User: My target is a tubby C-terminal domain-like protein from Bacillaceae, and my binder is a nanobody.

Target: MEDFDYYYEMLVNVNSKTEQVVFNDRLEKMYTLKRFNDNIIDKILAYREPKSCVNILLRDEVGNSQVTVTESWSFKRKFKIKSQAAAKPISAKANPQRFEVRLGRETYSIVKSDDSIRIVYKDNQKVLESRIKRKGLSLNHYIKIYNQEIDTKLAIACLHTFIIAY

Starting nanobody: QVQLQESGGGLVQAGGSLRLSCAASGTFGDFYLMGWYRQAPGKERELVAGIRRSGSAFYADSVKGRFTISRDNAKNTVYLQMNSLKPEDTAVYYCAVRRLSNIFSYGSENYWGQGTQVTVSS

Backbone model:
Amino acid sequence: MEDFDYYYEMLVNVNSKTEQVVFNDRLEKMYTLKRFNDNIIDKILAYREPKSCVNILLRDEVGNSQVTVTESWSFKRKFKIKSQAAAKPISAKANPQRFEVRLGRETYSIVKSDDSIRIVYKDNQKVLESRIKRKGLSLNHYIKIYNQEIDTKLAIACLHTFIIAY
Amino acid sequence: QVQLQESGGGLVQAGGSLRLSCAASGTFGDFYLMGWYRQAPGKERELVAGIRRSGSAFYADSVKGRFTISRDNAKNTVYLQMNSLKPEDTAVYYCAVRRLSNIFSYGSENYWGQGTQVTVSS
């Protein structure tokens, strides 16, 4: 197994509200990820269809909220993202193969290469790769960064959202 | 359960060398990360060096170029070669090993040795 820049496990049960810890390449706690329900209607819908109504909170190591992804009620999958690093809300849209994030004039795309690989592009350049390996009842996520100028917190929150949604 | 046995500490003159060893025993298999921390009197424990299963190593800035970490995966043993020792390297050195943690037990896969004293005299 090659080295990684970030690592975390999640349950195969994507509707779990269990908090996951994201570790760096020295196994230091960097972030936590948690799925939540925005309201009781979203809770009922997510119970029936676990890949729907996906809302994700990323916190830093001391527990401060850094990124919040909430799914909008719409026919096509759309998300609103609040980030401490951004003055304005960020929009995203998704289908089974692609999760697209608009950051002002820039667009980031997360592309599902196969069941185990997601690749993040910034303006058609590969900046991050996520590899997923199933281990019993958990999914092990190995993240490698190819461009250090990306917003890592935003990328991880969006990757996790995409993995749960599809 | 994991047990760590450290050895190789002691008293040495400035400019001298020491080699620390730490053998891990128990049923477990895969330590992703092995390494060394140190704690001087009145200071917090700090990272000295770590080495990943791949053999990729990292070092604190204060020891780069002087210390070399290595591991023997067949023996579950990590070594720290300490050259050009300085009085400021005086500390208790702790071996640490880590498995990739269970997502529900943050930090529960960390195992620490008892510590071995390194004293560097002027």

How does it sit?

Advisor: It has no reliable pose on the target. All structures and binding effects here are computed, with no experimental measurements behind them. Numbering runs sequentially along each chain, rather than by an antibody scheme.

User: What about mutating the nanobody's arginine 98 to valine, in CDR3?

Advisor: Arg98 has no established contacts, and the mutation is predicted to be harmful. The mutant also lacks a dependable pose, so contacts cannot explain why.

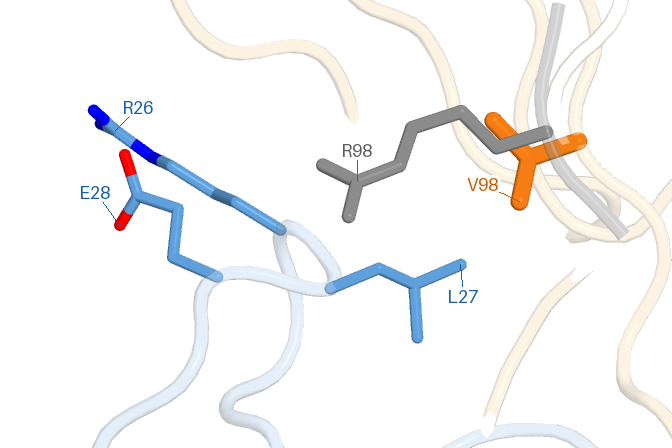
Arginine 98 to valine near target Arg26, Leu27 and Glu28, with the old side chain gray, the new one orange and target residues blue. Dashes in these pictures mark polar contacts in a single prediction; the text counts only contacts that most of the models share.

User: And phenylalanine 58 to valine, in CDR2?

Advisor: Phe58 has no known partner either. Shrinking it is predicted to impair binding, and the placement stays uncertain.

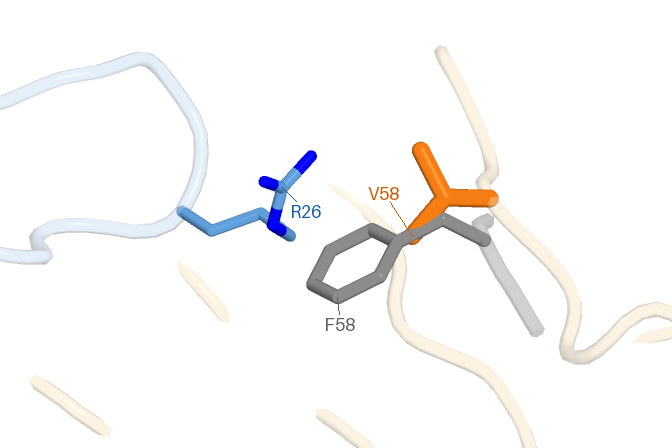
Phenylalanine 58 to valine near target Arg26.

User: Phenylalanine 58 to leucine?

Advisor: This is also predicted to be harmful. Leucine retains more hydrophobic bulk than valine, but no clear interface emerges.

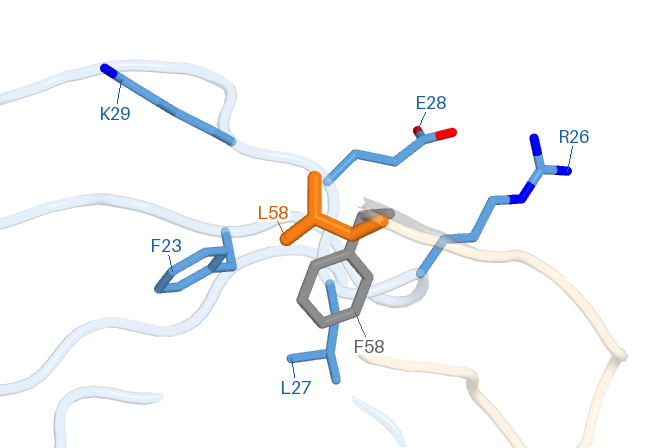
Phenylalanine 58 to leucine near target Phe23, Arg26 and Leu27.

User: Suppose I combine phenylalanine 58 to glutamine with two CDR3 mutations, leucine 100 to tyrosine and serine 101 to arginine.

Advisor: None of these has a defined contact beforehand. The combination is predicted to impair binding, and with the pose still unresolved, no single mutation can be blamed.

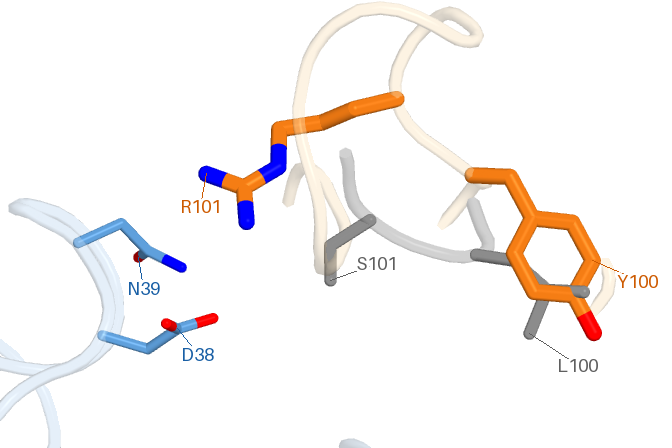
Leucine 100 to tyrosine and serine 101 to arginine near target Asp38 and Asn39.

User: How about phenylalanine 58 to glutamate, serine 101 to arginine and asparagine 102 to histidine?

Advisor: Again there are no established contacts to lose. This more highly charged set is predicted to be harmful, and it leaves the nanobody without a settled position.

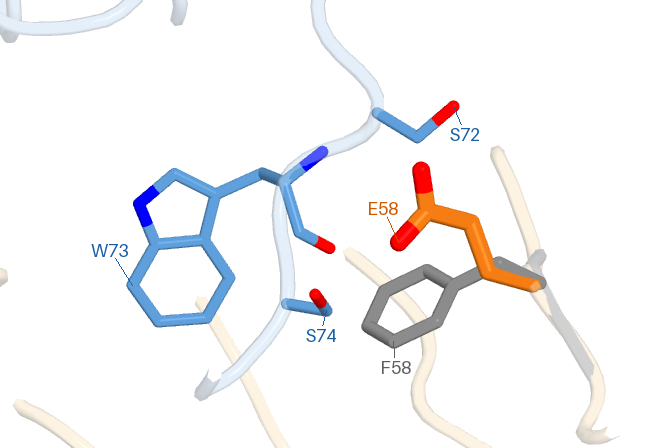
Phenylalanine 58 to glutamate near target Ser72, Trp73 and Ser74.

User: Serine 108 to leucine, in CDR3?

Advisor: Ser108 has no assigned partner. The mutation is predicted to improve binding, making this mutant the current lead. A definite pose appears, with Leu108 against target Phe23 and Leu27. Leucine probably anchors the loop by covering a hydrophobic patch that small, polar serine cannot.

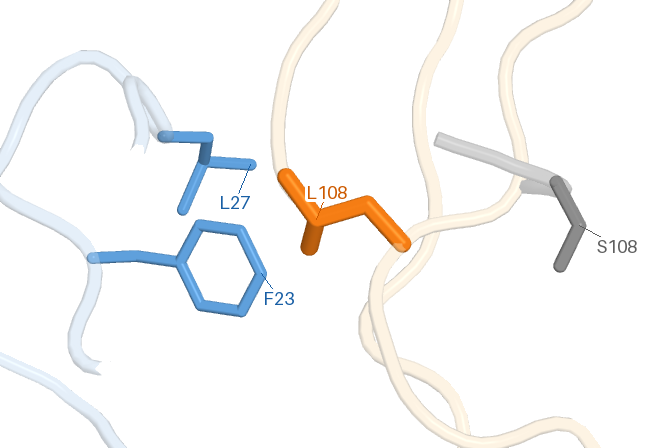
Serine 108 to leucine beside target Phe23 and Leu27.

User: On that lead, what does arginine 52 to lysine do?

Advisor: Arg52, in CDR2, rests against target Asp25, forming a salt bridge and a hydrogen bond to its backbone, but also lies near the positive target Arg26. The swap is predicted to be harmless, with no clear gain, so the lead stands.

Lys52 keeps the salt bridge as the pose shifts. Binder Tyr32 gains a bond to the Asp25 backbone, while binder Leu33 and Ser54 lose contact with target Leu27 and Asp3, respectively. These changes may roughly cancel.

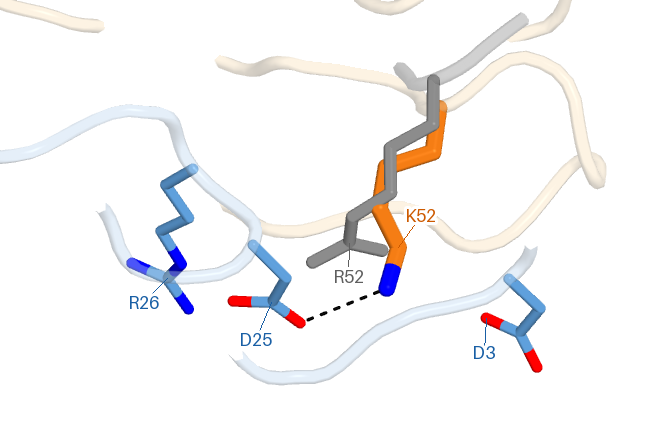
Arginine 52 to lysine among target Asp3, Asp25 and Arg26.

User: Take tyrosine 32 to phenylalanine, arginine 98 to valine and isoleucine 103 to glycine together.

Advisor: Tyr32, in CDR1, touches target Met1, Phe4 and Leu27. Arg98 lies against Leu27 and hydrogen-bonds to its backbone. Ile103, in CDR3, meets target Leu11, Leu137 and Ser138, and its backbone bonds to target Glu9.

The trio is predicted to be very harmful, and the pose becomes unreliable. Valine cannot replace Arg98's side-chain bonding, which may contribute, but the effects are not separable.

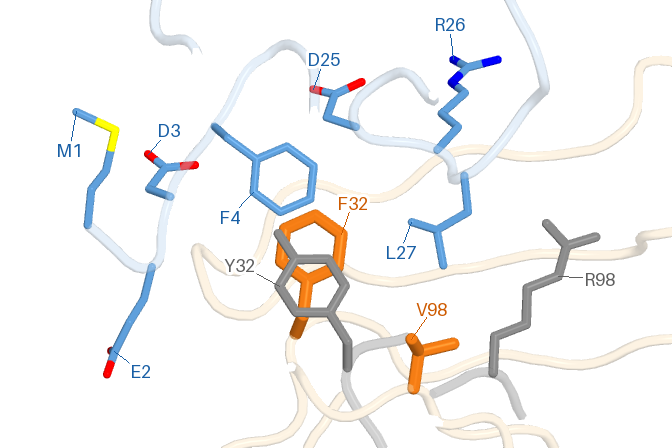
Tyrosine 32 to phenylalanine and arginine 98 to valine near target Met1, Phe4 and Leu27.

User: And phenylalanine 58 to valine, now with Leu108 present?

Advisor: Here Phe58 leans on target Arg26. The mutation is predicted to impair binding severely, leaving no trustworthy pose. This lead may depend on the ring's contact with the arginine.

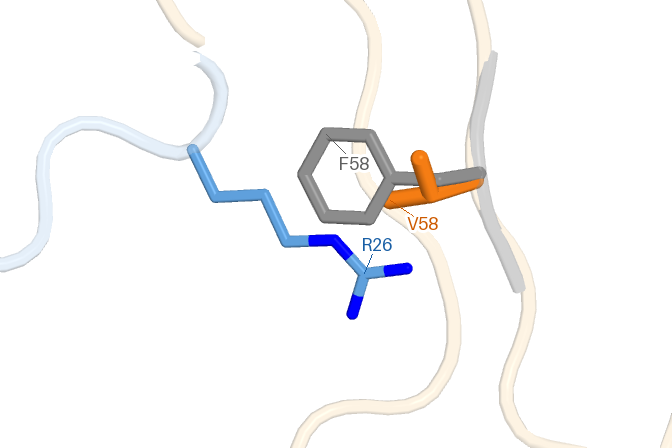
Phenylalanine 58 to valine beside target Arg26, with the mutant overlaid on the earlier pose.

User: Serine 54 to glutamate, in CDR2?

Advisor: Ser54 hydrogen-bonds to target Asp3. Glutamate is predicted to be very harmful, and the placement becomes uncertain. Plausibly it both removes a hydrogen-bond donor and puts two negative charges together.

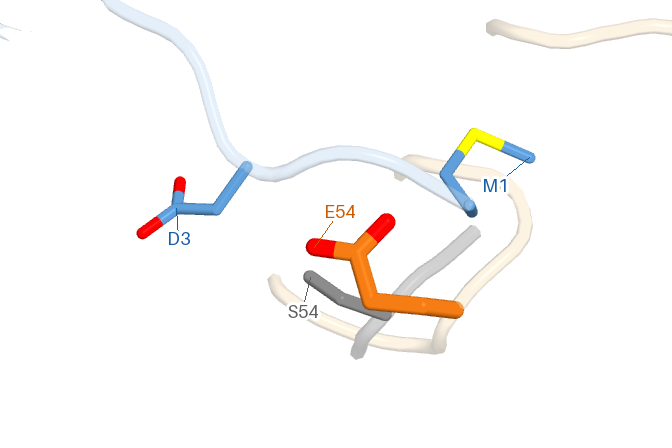
Serine 54 to glutamate near target Met1 and Asp3.

User: Leucine 33 to phenylalanine, in CDR1?

Advisor: Leu33 nestles against target Arg26 and Leu27. Enlarging it is predicted to impair binding. No firm pose remains, perhaps because the rigid ring does not fit leucine's space.

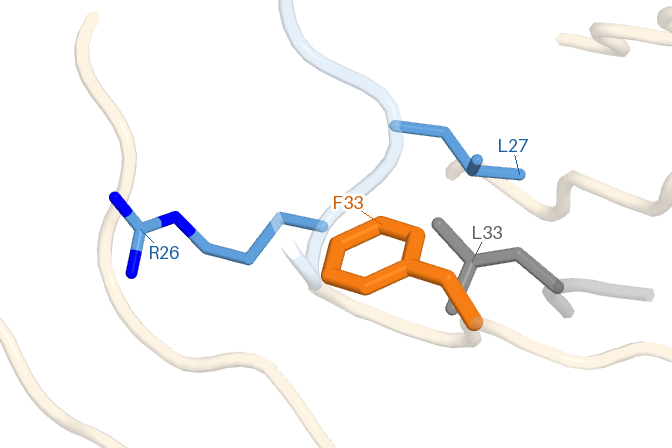
Leucine 33 to phenylalanine beside target Arg26 and Leu27.

User: What of serine 54 to lysine, leucine 100 to isoleucine and tyrosine 106 to leucine?

Advisor: Ser54 bonds to target Asp3, Leu100 contacts target Met1, Phe4, Tyr7 and Leu27, and Tyr106 in CDR3 touches target Thr18. Together the mutations are predicted to be harmful, and the pose is no longer dependable. Lysine might seem to suit Asp3, but the accompanying mutations obscure its effect.

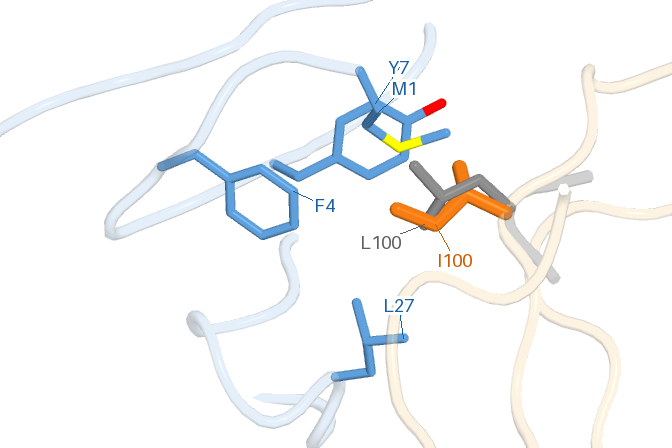
Leucine 100 to isoleucine among target Met1, Phe4, Tyr7 and Leu27.

User: How does arginine 52 to lysine fare with arginine 53 to serine and isoleucine 103 to glycine?

Advisor: Arg52 pairs with target Asp25, its neighbor Arg53 has no steady partner, and Ile103 contacts target Glu9, Leu11, Leu137 and Ser138. This set is predicted to be helpful and becomes the current lead.

Lys52 retains the salt bridge, Ser53 grazes target Met1, and Gly103 only brushes target Lys135, Leu137 and Ser138. Binder Ser54 loses its bond to Asp3, but Tyr32 gains one to the Asp25 backbone, and the backbones of binder Ser101 and Gly107 bond to target Asn140 and Glu9, respectively. Glycine's flexibility may let CDR3 settle against these strand residues. Since Lys52 alone is neutral, the gain probably needs at least one of the other mutations.

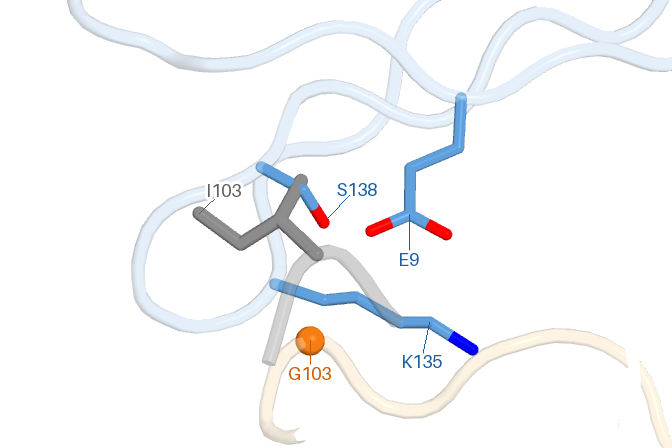
Isoleucine 103 to glycine near target Glu9, Lys135 and Ser138.

User: From there, tyrosine 32 to leucine, leucine 100 to proline and tyrosine 106 to asparagine?

Advisor: Tyr32 touches target Met1, Phe4 and Leu27 and bonds to the Asp25 backbone. Leu100 meets target Phe4, Tyr7 and Leu27, while Tyr106 lies on target Glu9, Leu11 and Gln20. The mutant is predicted to improve binding and takes over as the current lead.

The pose shifts. Leu32 gives up the hydrogen bond but keeps the packing and adds Tyr7. Pro100 touches only Tyr7, and Asn106 skims target Val21 and Phe23. Binder Lys52 gains a salt bridge to target Asp3, and backbone bonds from binder Ser101 and Asn102 to Glu9 replace the previous two CDR3 bonds. Proline may stiffen the loop in a useful shape, though no mutation is isolated.

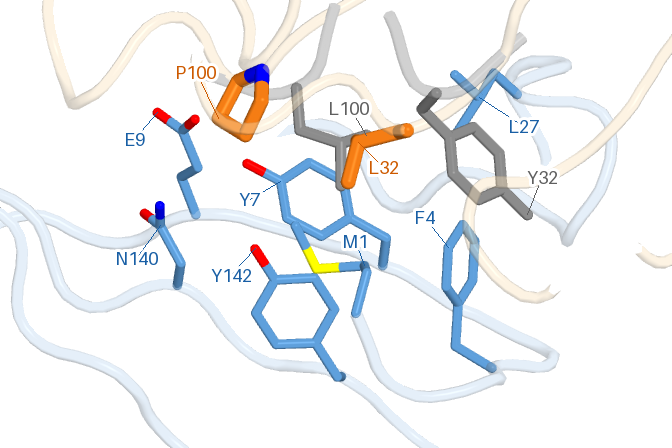
Tyrosine 32 to leucine and leucine 100 to proline near target Phe4, Tyr7 and Leu27.

User: What does phenylalanine 58 to valine do in this background?

Advisor: Phe58 still rests on target Arg26. This time the mutation is predicted to improve binding greatly, giving a new lead. Val58 makes only glancing contact with target Asp25. Binder Lys52 now packs against target Phe4 and bonds to its backbone, although it nears the positive target Lys144, and binder Arg98 loses its bond to Leu27.

Because the same mutation is predicted to be harmful in two earlier backgrounds, valine is unlikely to be inherently preferable. Removing the ring may let CDR2 seat better once the other loops are remodeled.

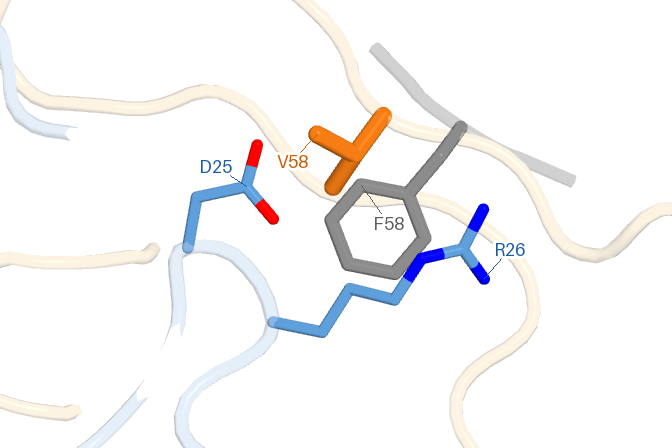
Phenylalanine 58 to valine near target Asp25 and Arg26.

User: Which design is best overall?

Advisor: That last mutant, which has a confidently modelled interface and is predicted to bind far better than the start. It carries Leu32, Lys52, Ser53, Val58, Pro100, Gly103, Asn106 and Leu108.

Final nanobody: QVQLQESGGGLVQAGGSLRLSCAASGTFGDFLLMGWYRQAPGKERELVAGIKSSGSAVYADSVKGRFTISRDNAKNTVYLQMNSLKPEDTAVYYCAVRRPSNGFSNGLENYWGQGTQVTVSS

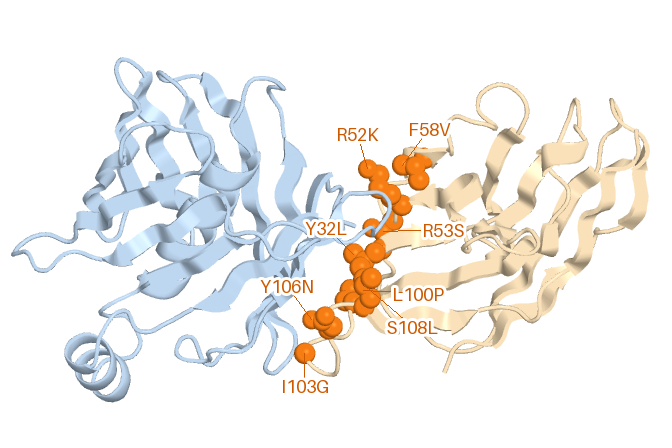
The whole final complex, with the target pale blue, the binder pale orange and side chains that differ from the start as orange spheres.

User: So what does this target want from a binder?

Advisor: The predictions favor hydrophobic cover for target Phe4, Tyr7, Phe23, Leu27 and Tyr142, supplied by binder Leu32, Leu33, Pro100 and Leu108, with Arg98 also resting on Leu27. Leucine at 108 has the clearest individual support.

In CDR2, they favor a positive residue at 52 bridging target Asp3 and Asp25, and small polar serines at 53 and 54 bonding to the target's Glu2 backbone and Asp3. In CDR3, the backbone of 101 to 103 should reach target Glu9, with Asn102 also bonding to target Asn140. Target Arg26 is held by binder framework Leu47 and the backbone of Tyr59.

The predictions argue against an acidic residue at 54 or a bulky ring at 33. Position 58 depends on its surroundings: phenylalanine is favored in the earlier designs, and valine only after the loops around it have changed.